The target is a bacterial cupin domain-containing protein: MDEDVKIVPKGWGEERWLHNDEMYCGKLLIVLKDKNCSLHYHKLKTETFYIAKGHLRMEMCDLEHAQQEPPQIQEVFDMKEGDCILLTPGMVHRFTGIADETHIMEFSTQHFDEDSYRIVKGS

The starting nanobody, numbered sequentially along its chain: QVQLQESGGGLVQAGGSLRLSCAASGIPFGFSNLAWYRQTPGKQRERIAIIYNNHLEFYVDSVKGRFTISRDDAKNTMYLQMNSLIPEDTAVYYCNLWALIGGEIEEFWGRGTQVTVSS

Modelled complex:
Amino acid sequence: MDEDVKIVPKGWGEERWLHNDEMYCGKLLIVLKDKNCSLHYHKLKTETFYIAKGHLRMEMCDLEHAQQEPPQIQEVFDMKEGDCILLTPGMVHRFTGIADETHIMEFSTQHFDEDSYRIVKGS
Amino acid sequence: QVQLQESGGGLVQAGGSLRLSCAASGIPFGFSNLAWYRQTPGKQRERIAIIYNNHLEFYVDSVKGRFTISRDDAKNTMYLQMNSLIPEDTAVYYCNLWALIGGEIEEFWGRGTQVTVSS
């Protein structure tokens, strides 16, 4: 029995793709301390982040604020083990690892690489 | 079918208070994010408060300390407590949520309720 988890290296850690098809997507995101993903949004994807381990900082804003120069963050908050947040299309977000290693379980609709709209590059 | 019904708007003197309610039917709030927007004539609709599925609350600066968003998931109702109202708060207030319907994410809006703050 072959079960392949796709590992995708990132400047901030890695993604482990558990599943991705037209019905749903599941990923484990491993975020290193002081590393961040891009400030980005999706037009199609709806996703839930659940913090399985560690401590994450979230920065969020709407598209109007993201398109200002410089982008204007509206919301900054921390997420710890057991915390959960729903991210819907058009919600611009960036996460930063606070603990040495933070694990995010991502549950979402189908992921497409072309559905990621980057505002600011990550680590 | 998801429907949003707003109540609690009206005319109030400056310095007064109002409590807006938004009841949803057709979907339990569950894991939804809920928001209040407002709009004055000739301007874009502005999100003034949001309460996330994890119950974190955020506000734009113009209403911080005066407005409080809350949710009662058991009643499928969210609220906006508006204190220390000023004439600049005069607007149509809309409730907003996103729901997954038949495998697709959709955004829903209430009809809006007028709030008028007189000096």

All structures and binding effects described here are model predictions, and none was measured in an experiment.

In the first trial, I105F, predicted binding got better. The starting nanobody could not be placed reliably on the target, but this variant could, with Phe105 in its CDR3 loop resting against the target's Thr46 and Leu86. A broad aromatic ring probably covered that patch better than isoleucine. This became the working design.

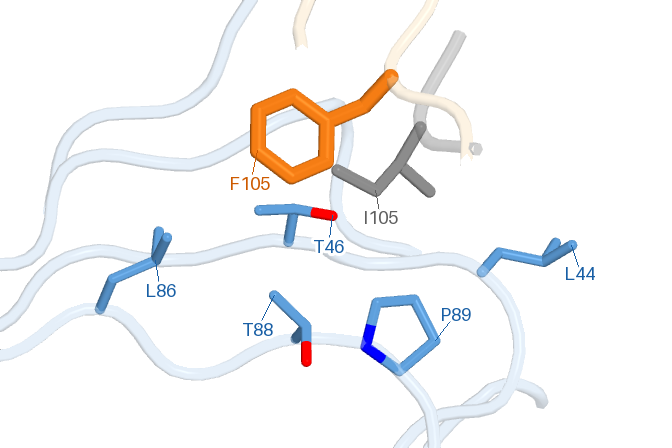
The I105F swap, with the old side chain in gray, the new one in orange, and target residues including Thr46 and Leu86 in blue. In every panel, a dashed line is a polar contact in that particular model; the text goes by what most predictions agree on, which may be fewer bonds.

N33F+Y52M+W98Q yielded a binder expected to grip far less firmly than the working design. Beforehand, Asn33 in CDR1 had hydrogen-bonded to the backbone of the target's Leu86. Tyr52 in CDR2 had nestled against target Met60, Ile85 and Met91 while bonding to Glu75, and Trp98 in CDR3 had covered target Thr88 and Pro89. The variant had no dependable placement, so its contacts could not say which swap was responsible. It was dropped.

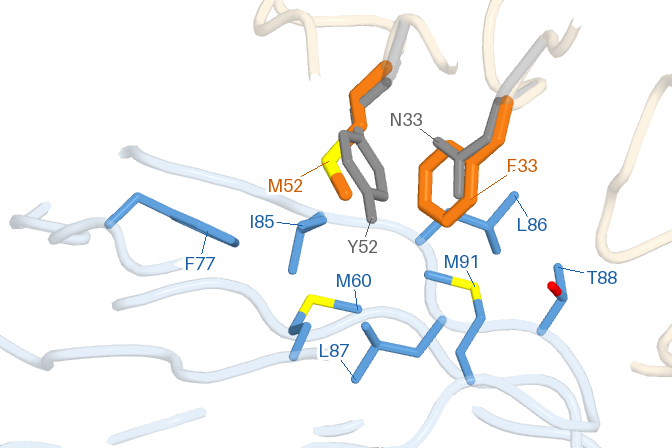
Y52M and N33F overlaid on the earlier design's pose, near target Met60, Ile85, Leu86 and Met91.

In silico, W98Q alone raised affinity sharply. The binder's Gln98 gave up tryptophan's contact with target Pro89, but stayed against Thr88 and added a hydrogen bond to it. A slim amide plausibly suited the threonine hydroxyl better than a bulky ring. Nearby, the binder's Leu100 reached target Thr46 and its Asn53 met target Ile85 and Leu86, although its Phe105 left Leu86. The swap was kept, and it suggested that the previous setback involved N33F, Y52M or both.

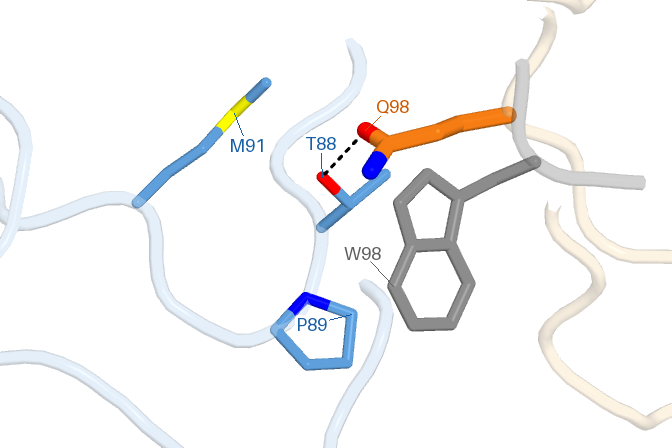
W98Q beside target Thr88, Pro89 and Met91.

The next trial was N53K+N54V+F58Y, all in CDR2, and it helped predicted binding. The asparagines' hydrogen bonds to the target backbone at Leu86 and Cys84 disappeared: Lys53 leaned on target Cys84, and Val54 made no lasting contact. Tyr58 lay against target Gln74 and Glu75, leaving Phe77, which the binder's Tyr52 picked up. The rearranged aromatic packing may have outweighed the lost bonds, though no swap could be credited alone. All three were carried forward.

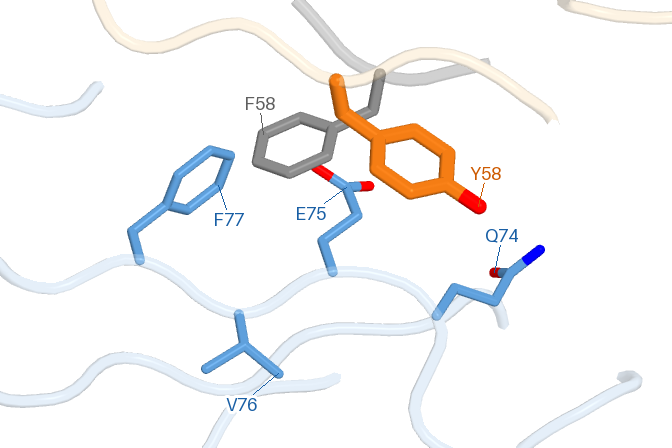
F58Y alongside target Gln74, Glu75, Val76 and Phe77.

Here is what V54G+Y58W did to this binder: it raised the computed affinity. Trp58 stayed against target Glu75 and traded packing on Gln74 for a hydrogen bond to that residue's backbone. Tryptophan offers both a flat face and an NH donor, a reasonable match for an exposed strand. Gly54 only grazed target Cys84, where valine had made no steady contact. Both swaps joined the working design, with their separate contributions unknown.

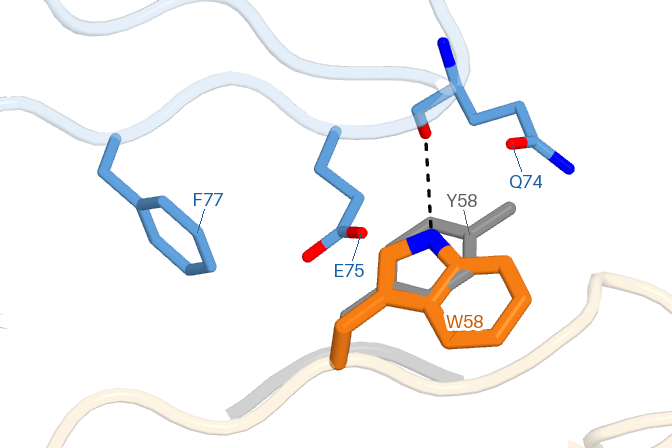
Y58W with target Gln74, Glu75 and Phe77.

The binder was then altered by S32F+N33K+G54K, and its modelled grip loosened greatly. In CDR1, Phe32 pressed on target Leu86, which serine had only brushed, but Lys33 lost asparagine's packing and backbone hydrogen bond there. Lys54 found no steady partner. The binder's Tyr52 also lost its bond to target Glu75 and its contacts with Met60 and Met91. New packing from binder Phe32, Ile50 and Trp58 apparently could not make up for those disturbed anchors, and the set was discarded.

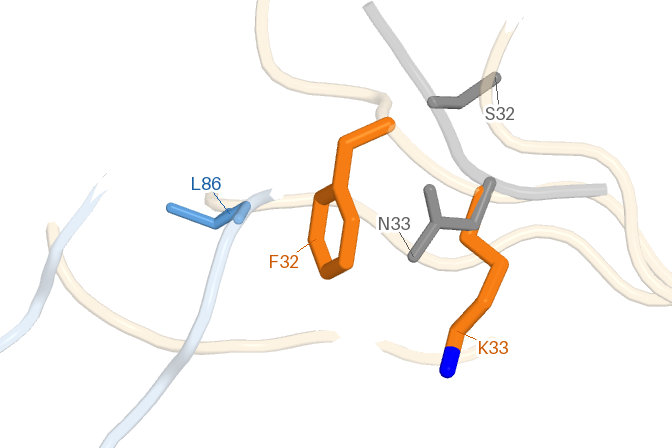
N33K and S32F near target Leu86, with the old binder overlaid on the new pose.

When it came to K53N+H55N+A99G, predicted binding improved. By this point the binder's Lys53 lay against target Leu86 and hydrogen-bonded to Thr48, and the restored asparagine kept only the Leu86 contact. Position 55 in CDR2 had no steady target contact before or after, while Gly99 in CDR3 just reached target Leu86. These contacts did not explain the gain, which may have come from loop shape. All three swaps were adopted.

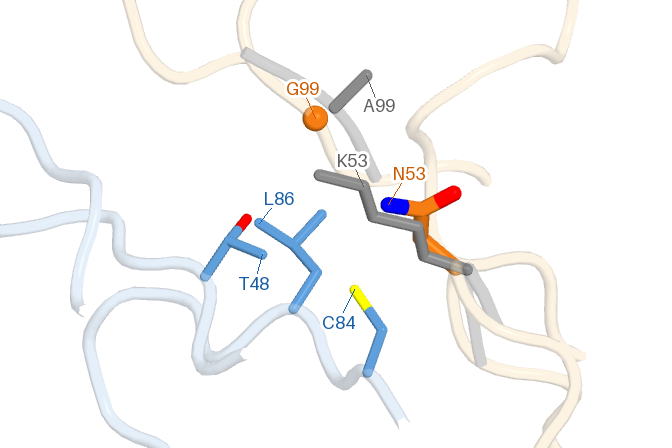
K53N and A99G near target Thr48, Cys84 and Leu86.

Y52L+W58N produced a binder predicted to hold the target much less firmly. Leu52 still touched target Phe77 and Ile85, but lost tyrosine's reach to Met60 and Met91 and its hydrogen bond to Glu75. Asn58 remained engaged, contacting target Glu75 and Phe77 and bonding to the Val76 backbone. Binder residues Asn53, Leu56 and Leu100 also shed contacts. An underfilled patch around position 52 seemed a likely cause, although the swaps were not separated. Neither was kept.

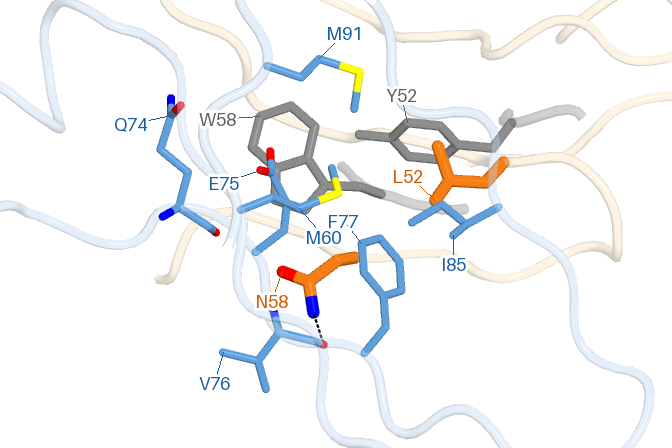
Y52L and W58N among target Met60, Glu75, Val76, Phe77, Ile85 and Met91.

In the calculations, N33F+Y52L+W58N lowered affinity steeply, and no reliable binding arrangement emerged. The replaced binder residues had all made hydrogen bonds to the target: Asn33 to the Leu86 backbone, Tyr52 to Glu75 and Trp58 to the Gln74 backbone. Phenylalanine's side chain cannot form such a bond, and adding it did not rescue the pair from the previous trial. The working design stayed as it was.

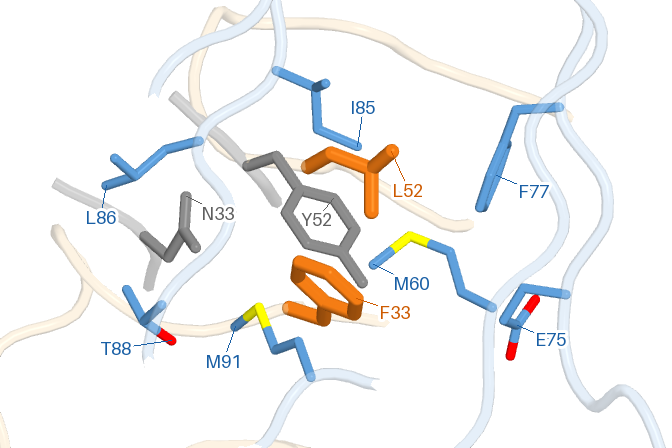
Y52L and N33F with target residues including Glu75, Ile85 and Leu86.

Next came Y52F+G54V+E57F in CDR2, which badly hurt predicted binding. Phe52 preserved the contacts with target Met60, Phe77, Ile85 and Met91 but, lacking a hydroxyl, no longer engaged Glu75. Val54 lost glycine's light touch on target Cys84, and Phe57 merely skimmed target Phe77, as glutamate had. The binder's Trp58 also lost its backbone bond to target Gln74. The result hinted that greasy packing needed those polar links alongside it, without isolating the hydroxyl's role. The variant was set aside.

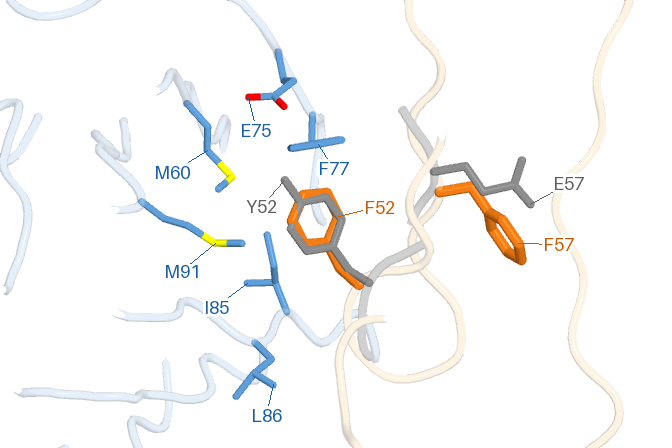
Y52F and E57F near target Met60, Glu75, Phe77, Ile85 and Met91.

What L56P+G99K+L100T did was cut the expected affinity heavily. Leu56 in CDR2 had spanned target Phe77, Met79 and Ile85, whereas proline reached only Phe77. In CDR3, Lys99 made no stable contact, and Thr100 exchanged leucine's packing against target Thr46 and Thr109 for a hydrogen bond to Thr46. Lost nonpolar coverage was a plausible reason, though proline's rigidity or the removal of a flexible glycine could also have mattered. None of the swaps was retained.

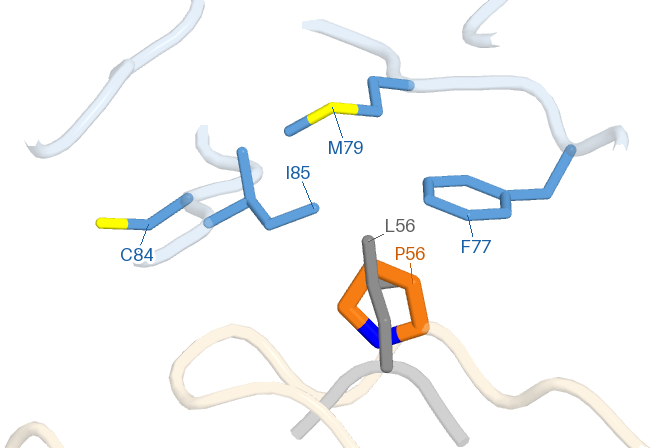
L56P beside target Phe77, Met79, Cys84 and Ile85.

With Y52R+L56D+G103Q introduced, the binder's computed grip became far looser. Arg52 retained only target Phe77 from tyrosine's set of partners, and Asp56 had no steady contact. The nanobody sat differently on the target, with Gln103 in CDR3 meeting target Gln72 and Ile73 and bonding to the Ile73 backbone, where glycine had grazed Thr109. Burying charges against a greasy surface is costly, which may have driven the move. The working design was unchanged.

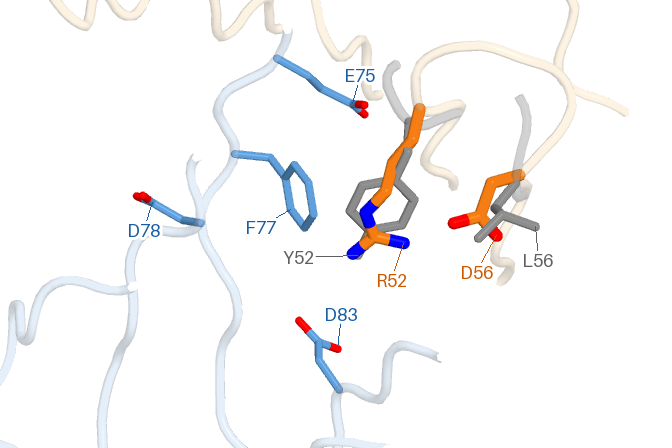
Y52R and L56D near target Glu75, Phe77, Asp78 and Asp83, with the old binder overlaid on the new pose.

As for L56V by itself, predicted binding got much worse. Valine kept the contact with target Phe77 but lost Met79 and Ile85. Farther away, the binder's Asn53 and Gln98 lost their packing against target Leu86 and Thr88, respectively. Valine is hydrophobic too, but it is shorter and branches closer to the backbone, so this single swap suggested that reach and shape mattered here. Leucine stayed.

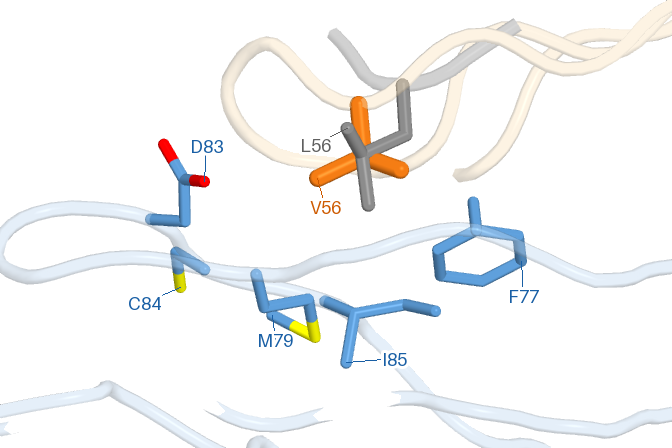
L56V with target residues including Phe77, Met79 and Ile85.

I50L gave a binder modelled to grip far less firmly than the working design. Ile50 in CDR2 had only brushed target Glu75 and Met91. Leucine brushed Glu75 alone, and the binder's Gln98 lost its packing against target Thr88. Such small changes did not account for so large a drop, though the isoleucine may have helped support neighboring binder residues. The swap was rejected.

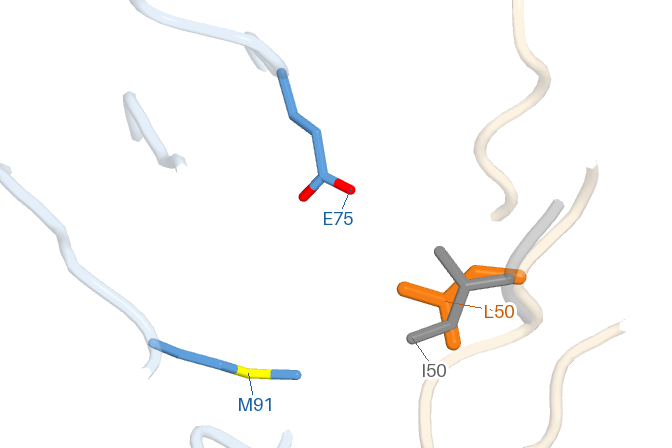
I50L near target Glu75 and Met91.

In silico, N53G left affinity about where it was. The binder's Asn53 had rested against target Leu86, and glycine instead formed a backbone-to-backbone hydrogen bond with it. Binder Phe31 gained contacts with target Thr48 and Leu86, and binder Asn55 bonded to target Asp83. These gains may simply have offset the missing side chain and added flexibility. The working design kept its asparagine.

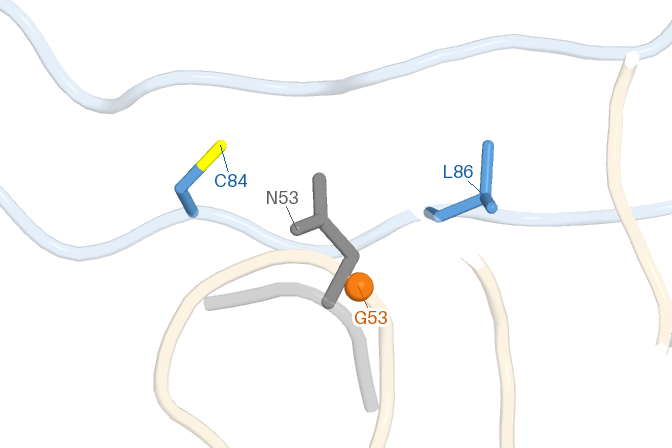
N53G beside target Cys84 and Leu86.

The best design overall was the one from the seventh trial, which differed from the start by N54G+H55N+F58W+W98Q+A99G+I105F. It had a confidently modelled interface and far better predicted binding than the starting nanobody.

Its sequence: QVQLQESGGGLVQAGGSLRLSCAASGIPFGFSNLAWYRQTPGKQRERIAIIYNGNLEWYVDSVKGRFTISRDDAKNTMYLQMNSLIPEDTAVYYCNLQGLIGGEFEEFWGRGTQVTVSS

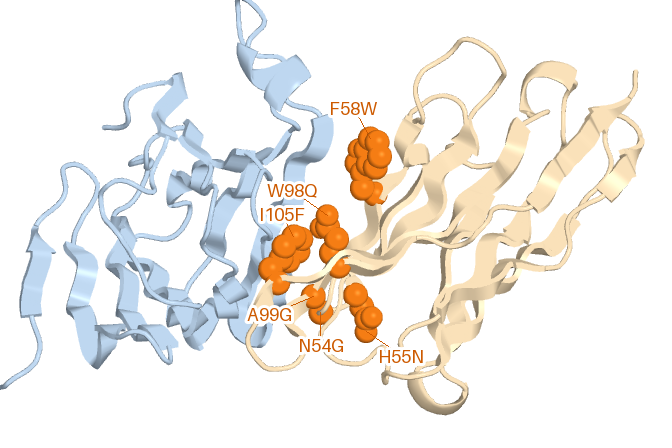
The whole final complex, with the target in pale blue, the binder in pale orange and the side chains that differ from the start as orange spheres.

Against this target, the predictions favored hydrophobic coverage supported by well-placed hydrogen bonds. In CDR2, that meant Tyr52, with its ring against target Met60, Phe77, Ile85 and Met91 and a bond to Glu75, and Leu56, long enough to span target Phe77, Met79 and Ile85. The binder's Asn33 and Trp58 fastened onto the target backbone at Leu86 and Gln74, while its framework Arg47 formed a salt bridge with target Glu75. CDR3 supplied the gains traceable to single swaps: a polar Gln98 bonded to target Thr88, and an aromatic Phe105 that ended up against target Thr88 and Pro89. Beside them, binder Leu100 covered target Thr46 and Thr109.

Binder position 53 tolerated either asparagine or glycine. The predictions argued most directly against shortening Leu56 or exchanging Ile50 for leucine, conservative as those swaps looked. Every combination that replaced Asn33 or Tyr52 also fared much worse, so the models favored keeping both, and keeping charged side chains off the target's hydrophobic patch.